One arginine stood apart on this face of a MaoC-like domain-containing protein from Rhodococcus: it came from a helix, while the rest of the binding site lay on strands and loops. Facing it was an 82-residue helical minibinder.

The target: MIPVYGRDLRIGDRFGLGSHAVTETEIIDFATTWDPQTFHTDRHAAAEGYFGGIIASGIHTLGIFQRLATVRHFTHWRIIAGRGVRELRFVRPVRPGDILTGFFVIENIRAARGTGDVITLEGTLVNQTRDTVFIMRTDIQVHHRPSDAHCDVLSKSGNCHDPSNAGASGP

The starting binder: SILERGAAFQNFLFDSDDDAAVAEQKRELLAAASSPEEFEQLYRFFELTRENNGENPRFREIVSELLEEIAEQGEAYREAHG

The predicted pose of the binder on its target:
Amino acid sequence: MIPVYGRDLRIGDRFGLGSHAVTETEIIDFATTWDPQTFHTDRHAAAEGYFGGIIASGIHTLGIFQRLATVRHFTHWRIIAGRGVRELRFVRPVRPGDILTGFFVIENIRAARGTGDVITLEGTLVNQTRDTVFIMRTDIQVHHRPSDAHCDVLSKSGNCHDPSNAGASGP
Amino acid sequence: SILERGAAFQNFLFDSDDDAAVAEQKRELLAAASSPEEFEQLYRFFELTRENNGENPRFREIVSELLEEIAEQGEAYREAHG
Repeated sequence: MIPVYGRDLRIGDRFGLGSHAVTETEIIDFATTWDPQTFHTDRHAAAEGYFGGIIASGIHTLGIFQRLATVRHFTHWRIIAGRGVRELRFVRPVRPGDILTGFFVIENIRAARGTGDVITLEGTLVNQTRDTVFIMRTDIQVHHRPSDAHCDVLSKSGNCHDPSNAGASGP
Repeated sequence: SILERGAAFQNFLFDSDDDAAVAEQKRELLAAASSPEEFEQLYRFFELTRENNGENPRFREIVSELLEEIAEQGEAYREAHG
């Protein structure tokens, strides 16, 4: 895989993450350990409750998104660190049998105070009927390529965007 | 379900550079669809995945061909079973 650095990314870039088929077994197994509310773990209680059946923990749904993003893309991105989660929404219940399809869009890019860029991603999972079930906006810091780091250090503003440098002229 | 098979094919396409293996998996997926509803479900599924993979030209090209095949085989299925 070719490594991805912060300056390889552009605002508006859209990345598909593939899909995950959700099983009842995985819902119960995850929730038994990490979120053991009865509507995530007990078929009888869930069937009689508000949701009418087992639903996935929101934390499990977050884990599904993160796994898809990591396996598909982040393993070859030169990531320094996660910087935080700006927004996390559990929009619709996730149920046994759902097929969740993921993607994220580059929402913003800014220079980090240290090295690299801070990338804001908006990630989404949709189900098999195209309904949104999950949204996350999150910041990650990604390295500059060694040659990019030289450019970043020399420029407080604008120089790497100068047409006289190959690719330094941003937009 | 047919959507589970579709999801498995999508993931296989992401993970494999072997075009012959991808073509075989595609044929098996198409052969598994057995109703007009299943062809429509596959079509909508792959339309969504193509839409969200703007940065992957190989993926988009293969999925575009698959979408054409789903549409053609779905139509042929309706004619044979109408």

That arginine was the target's R72, and it formed a salt bridge with D15 on the binder's first helix. The same helix ran past the target's G18, S19 and I99, while the binder's third helix reached the target's R14, F103 and R130. Each round made one or two swaps in the baseline, the best design up to that point. Nothing was measured in a lab: the structures were predicted, and each effect was judged by a computed score for the interface.

Round 1 paired Q10L in helix 1 with F45H in helix 3, and predicted affinity was far lower. The binder's Q10 had rested on the target's G18 and hydrogen-bonded to S19, while F45 had grazed the target's S19 and T101. Leucine cannot make that hydrogen bond, and histidine is more polar than phenylalanine, but the variant could not be placed reliably and neither swap could be singled out.

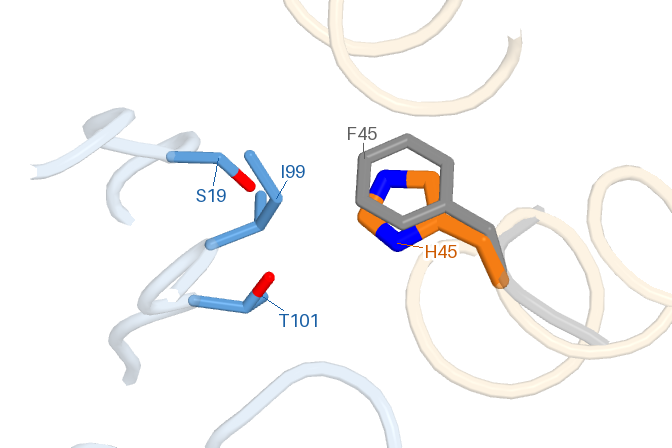
F45H laid onto the earlier design's pose, with the old side chain in gray, the new one in orange and target residues S19, I99 and T101 in blue. The close-ups each come from a single predicted structure, whose polar contacts are dashed; the description keeps to bonds found in a majority of the models.

In round 2, E4L and F14W, both in helix 1, were predicted to weaken binding. The binder's E4 had leaned on the target's I99, and F14 on the target's G18 and R72. Tryptophan may have been too bulky for that spot, though the pose was uncertain and the other swap could have contributed.

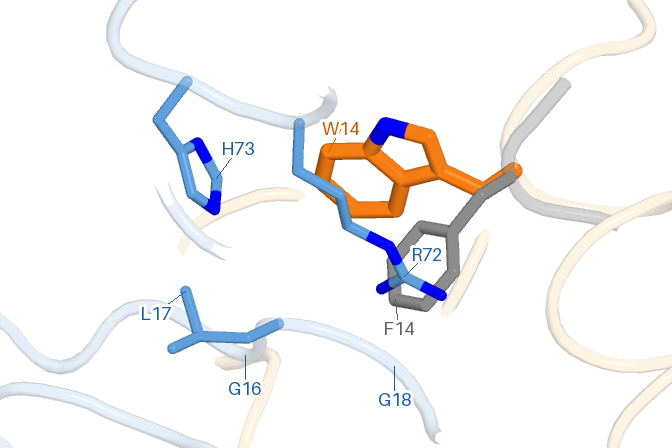
F14W with target residues G16, L17, G18, R72 and H73.

Round 3 combined Q10L with N52V and was superior by the score, becoming the new baseline. L10 stayed against the target's G18 but lost the bond to S19. In helix 3, V52 gave up the asparagine's hydrogen bonds to the target's R14 and G16 while keeping contact with F103. Elsewhere, the binder's L3 and F45 settled onto the target's I99, L48 met the target's V126, and E55 moved away from the target's like-charged D13. Trading polar contacts for hydrophobic packing seemed to suit this surface.

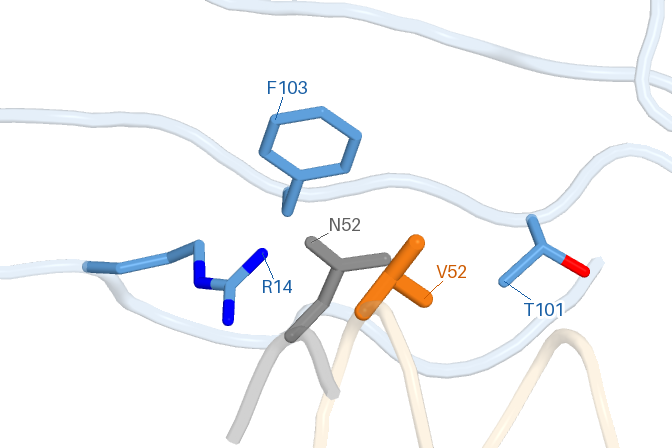
N52V beside the target's R14, T101 and F103.

L3T and L48A, in round 4, left predicted affinity much lower. The binder's L3 in helix 1 had covered the target's I99, and L48 in helix 3 had lain against the target's V126 and R130. No dependable pose emerged with the shorter side chains, probably because too much hydrophobic contact had gone from one or both sites.

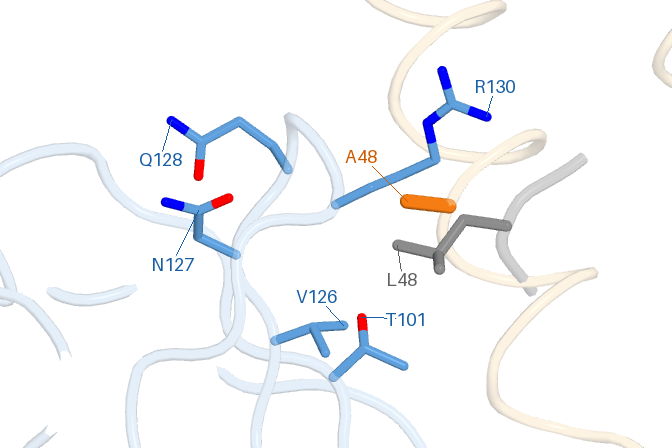
L48A with target residues V126, N127, Q128, R130 and T101.

Round 5 tried E24A and N53H, and predicted affinity was about the same. Position 24, in helix 2, made no lasting contact with the target in either form. In helix 3, H53 kept the asparagine's contact with the target's G16, reached G18 and hydrogen-bonded to the backbone of L17 and G18. The added contacts brought no clear gain, and neither swap was kept.

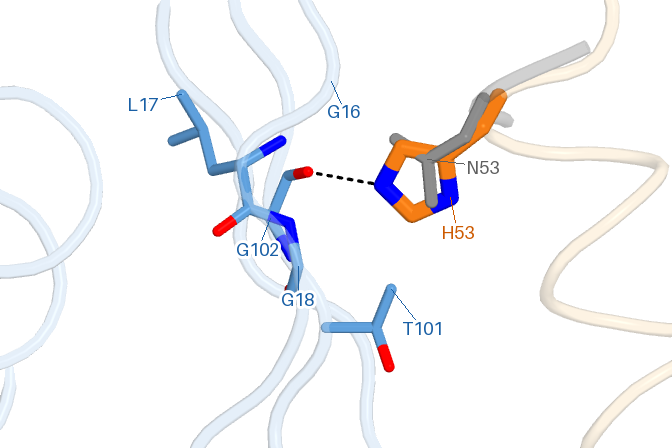
N53H alongside the target's G16, L17 and G18.

R44W, alone in round 6, was inferior by the score. Both the old and new side chains at this helix 3 position only brushed the target's R130. The binder's F14 gained contact with the target's L17, and E47 lost its salt bridge to the target's R130. These small shifts did not clearly explain the decline.

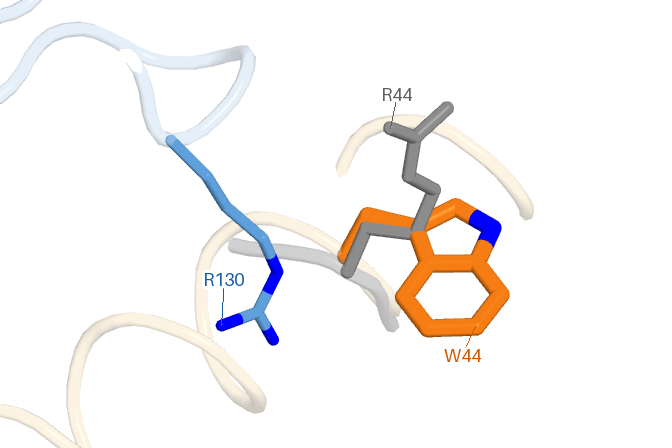
R44W near the target's R130.

Round 7 made the single swap E51A, which was predicted to weaken binding sharply. From helix 3, E51 had formed a salt bridge with the target's R130 and a backbone hydrogen bond to the target's R14. The alanine variant had no trustworthy pose. Since alanine retains the backbone, the missing carboxylate was the likely cause.

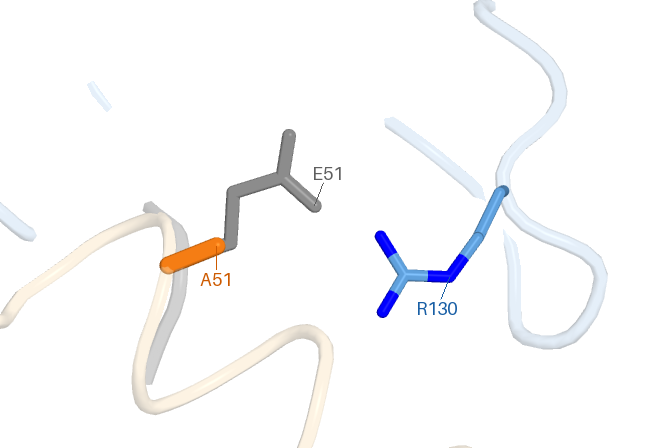
E51A laid onto the earlier design's pose, next to the target's R130.

With S1D and V52N in round 8, predicted affinity was far lower. S1, at the binder's tip, had no stable contact with the target, whereas V52 had sat against the target's F103. The variant's placement was uncertain. Putting a polar amide back beside that aromatic ring was the more plausible cause, although it was not tested alone.

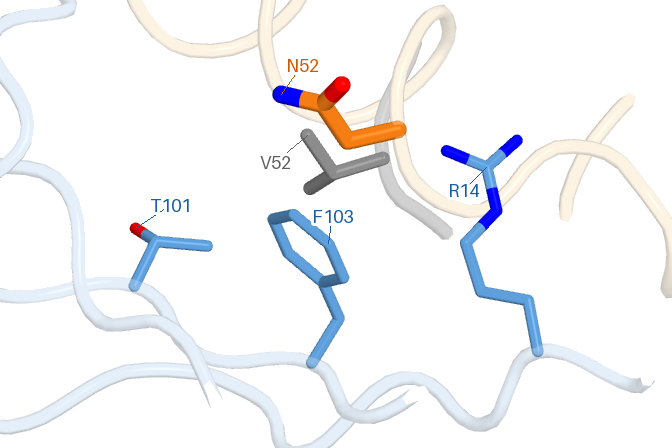
V52N overlaid on the earlier pose, with target residues R14, T101 and F103.

Round 9 brought L3Q and N11D to helix 1, and the pair was inferior by the score. Q3 only skimmed the target's I99 and Q128, where leucine had packed against I99. N11 had hydrogen-bonded to the target's R72 and the backbone of S19; D11 made a salt bridge with R72 instead. The binder's N53 also gained a bond to the target's L17 backbone. The new contacts apparently did not make up for those lost.

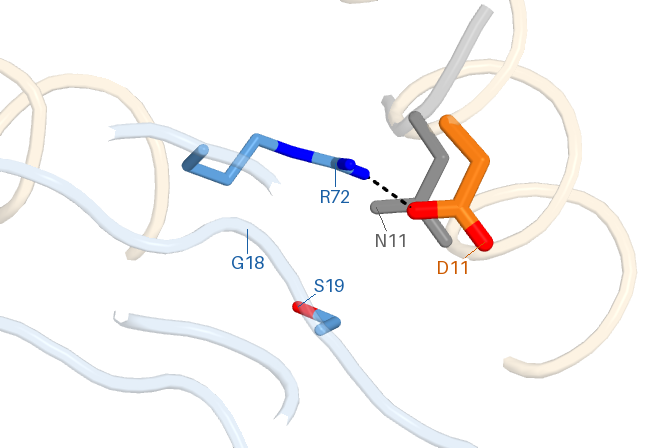
N11D facing the target's G18, S19 and R72.

E47A, in round 10, left predicted affinity essentially unchanged, and the baseline stayed. The swap removed a salt bridge from helix 3 to the target's R130, leaving only a glancing contact. The binder's E47 and E51 had paired with the same arginine, yet only E47 appeared dispensable. That also made the lost E47 bridge an unlikely explanation for round 6.

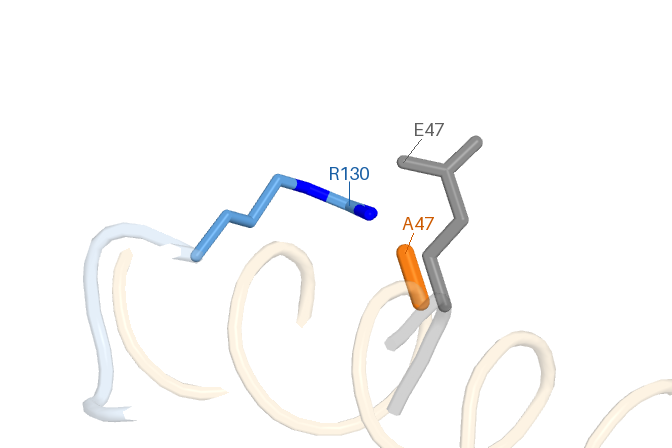
E47A beside the target's R130.

Round 11 joined N11H with F14L and was predicted to weaken binding. H11 lost the asparagine's hydrogen bonds and scarcely reached the target's R72. L14 still lay against R72 but lacked the phenylalanine's packing on the target's G16 and G18. Farther off, the binder's L48 gained contact with the target's T101, while E47 and E55 let go of the target's R130 and R14. Either swap could have been responsible on this evidence.

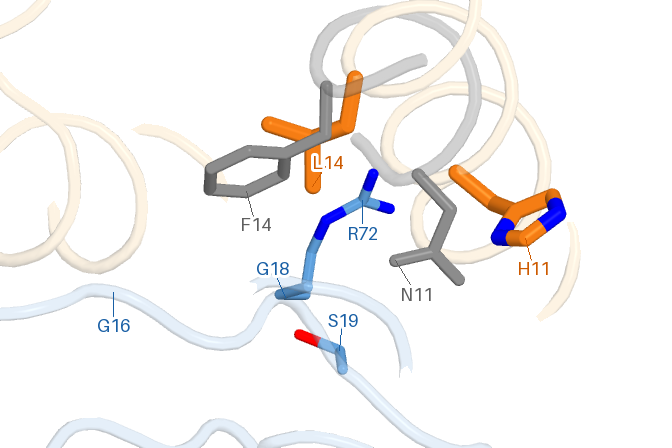
N11H and F14L with target residues G16, G18, S19 and R72.

L10R and E79R made round 12 far inferior by the score. E79, in helix 4, had no regular contact with the target, but L10 had lain on the target's G18. Packing on a glycine means lying close to the backbone, which may leave little room for a long, charged arginine. There was no reliable pose to confirm this.

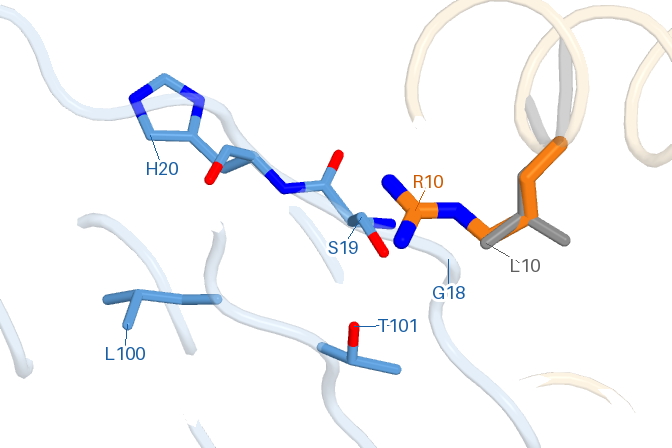
L10R laid onto the earlier pose, among the target's G18, S19, H20, L100 and T101.

In round 13, N11F gave a much lower predicted affinity. The binder's N11 had bonded to the target's S19 backbone and R72, which a phenyl ring cannot do, and the complex was no longer modelled with confidence. Along with the aspartate and histidine variants, this suggested that the position favored a small amide able to both donate and accept hydrogen bonds.

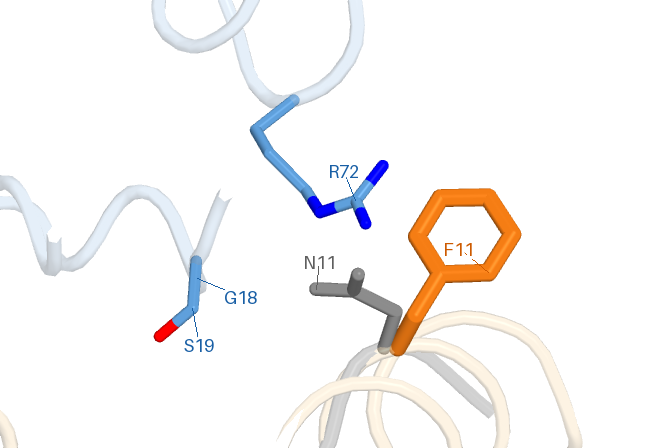
N11F overlaid on the earlier pose, with the target's G18, S19 and R72.

Round 14 tested D15Q with E47Y, a pair predicted to weaken binding greatly. Both swaps removed salt bridges, from D15 to the target's R72 and from E47 to the target's R130, and no clear pose remained. Because E47 had tolerated alanine, suspicion fell on D15Q, though a bulky tyrosine could have done harm of its own.

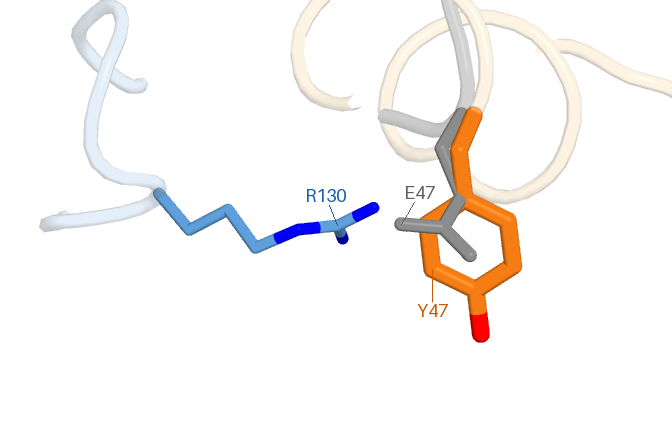
E47Y laid onto the earlier pose, near the target's R130.

A7R, the only swap in round 15, was far inferior by the score. The binder's A7, in helix 1, had lightly touched the target's S19 and I99, and the arginine variant could not be positioned with confidence. A residue with little contact can still matter by being small, and here alanine probably let the helix sit close to the target.

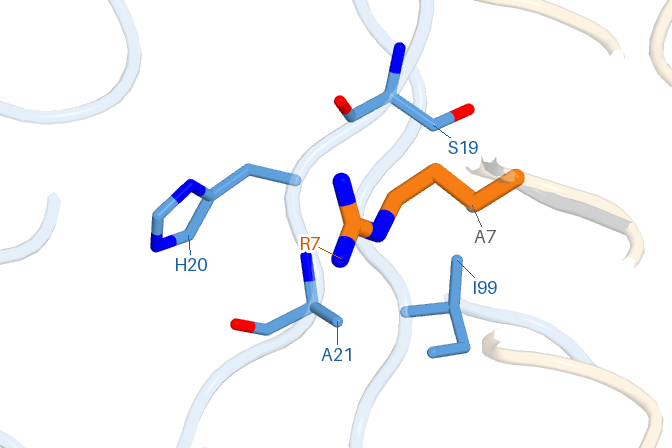
A7R overlaid on the earlier pose, with target residues S19, H20, A21 and I99.

Round 16 took F14L by itself, and predicted affinity was higher, making this the baseline. The phenylalanine had pressed on the target's G16, G18 and R72; leucine only grazed L17, G18 and R72, and the binder's E47 lost its bridge to the target's R130. The contacts did not explain the gain, though a smaller side chain may have fitted more easily. The result also pointed to N11H as the trouble in round 11.

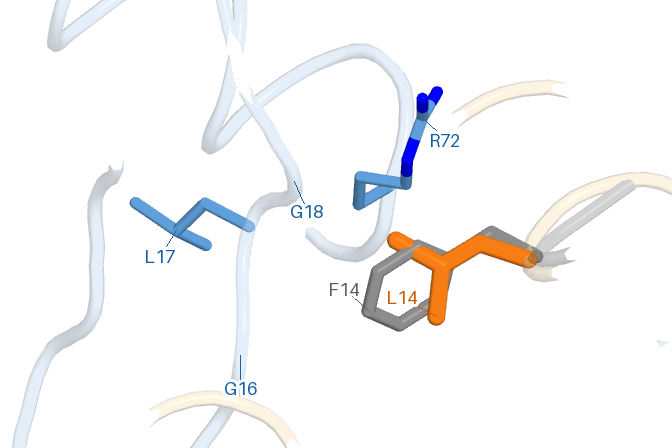
F14L with the target's G16, L17, G18 and R72.

E4A and L10Q, in round 17, were predicted to strengthen binding, and both were carried forward. A4 touched the target's A21 and I99 as lightly as the glutamate had. Q10 stayed on the target's G18 and regained the hydrogen bond to S19. The binder's V52 added packing on the target's T101, and E55 bonded to the target's R14 backbone, despite coming near D13 again. The S19 bond was a plausible source of the gain, but the two swaps were not separated.

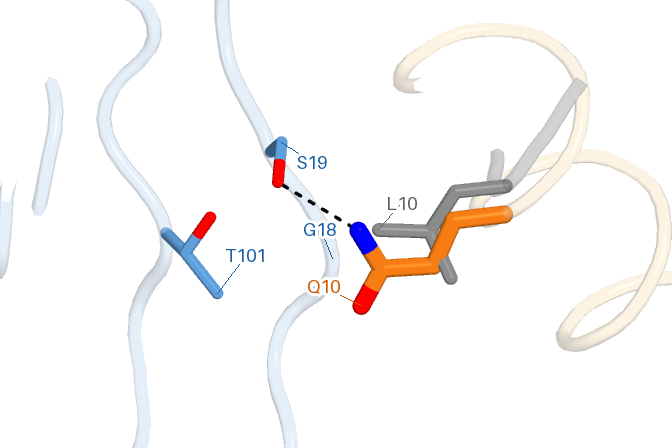
L10Q next to the target's G18, S19 and T101.

Round 18 combined L14R and V52S, and predicted affinity was far lower. The binder's L14 had rested on the target's R72, so an arginine there risked charge repulsion. V52 had packed against the target's T101 and F103, to which serine offers little hydrophobic surface. With the pose unresolved, either swap or both could have been at fault.

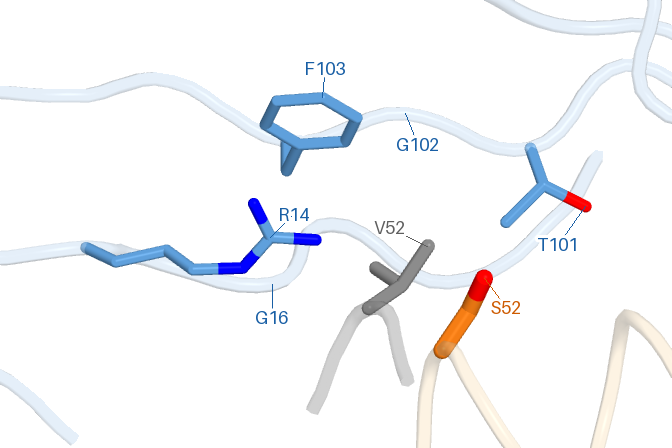
V52S among target residues R14, G16, T101, G102 and F103.

The best design overall came from round 17. It differed from the start by E4A, F14L and N52V, was far superior to it by the score, and had a confidently predicted interface.

Its sequence: SILARGAAFQNFLLDSDDDAAVAEQKRELLAAASSPEEFEQLYRFFELTREVNGENPRFREIVSELLEEIAEQGEAYREAHG

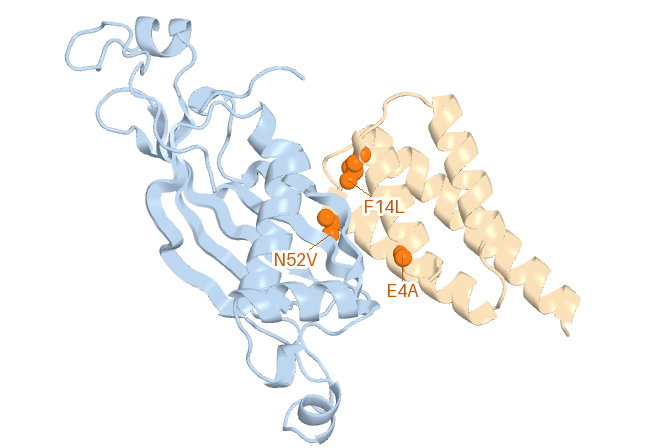
The whole final complex, with the target in pale blue, the binder in pale orange and the side chains that differ from the start as orange spheres.

Against this target, the predictions favored modest hydrophobic side chains supported by a few well-placed polar ones. The packing came from the binder's L3 and F45 on the target's I99, L48 on the target's V126 and R130, and V52 on the target's T101 and F103. At binder position 14, leucine was preferred to an aromatic ring. The amides Q10 and N11 bonded to the target's S19, with the firmer evidence behind N11. Acidic side chains met the target's arginines: E51 at R130 and, less certainly needed, D15 at R72, while E47 could be spared.

The predictions argued against arginine at the binder's position 7, rings at 11, tryptophan at 44 and loss of the acid at 51. From paired swaps only, they also discouraged arginine at 10 or 14, polar side chains at 3, 45 or 52, and trimming L48. Overall, they favored a binder that kept its side chains compact along the target's G18 and S19, covered the hydrophobic patches beside them, and offered an acid to both R72 and R130.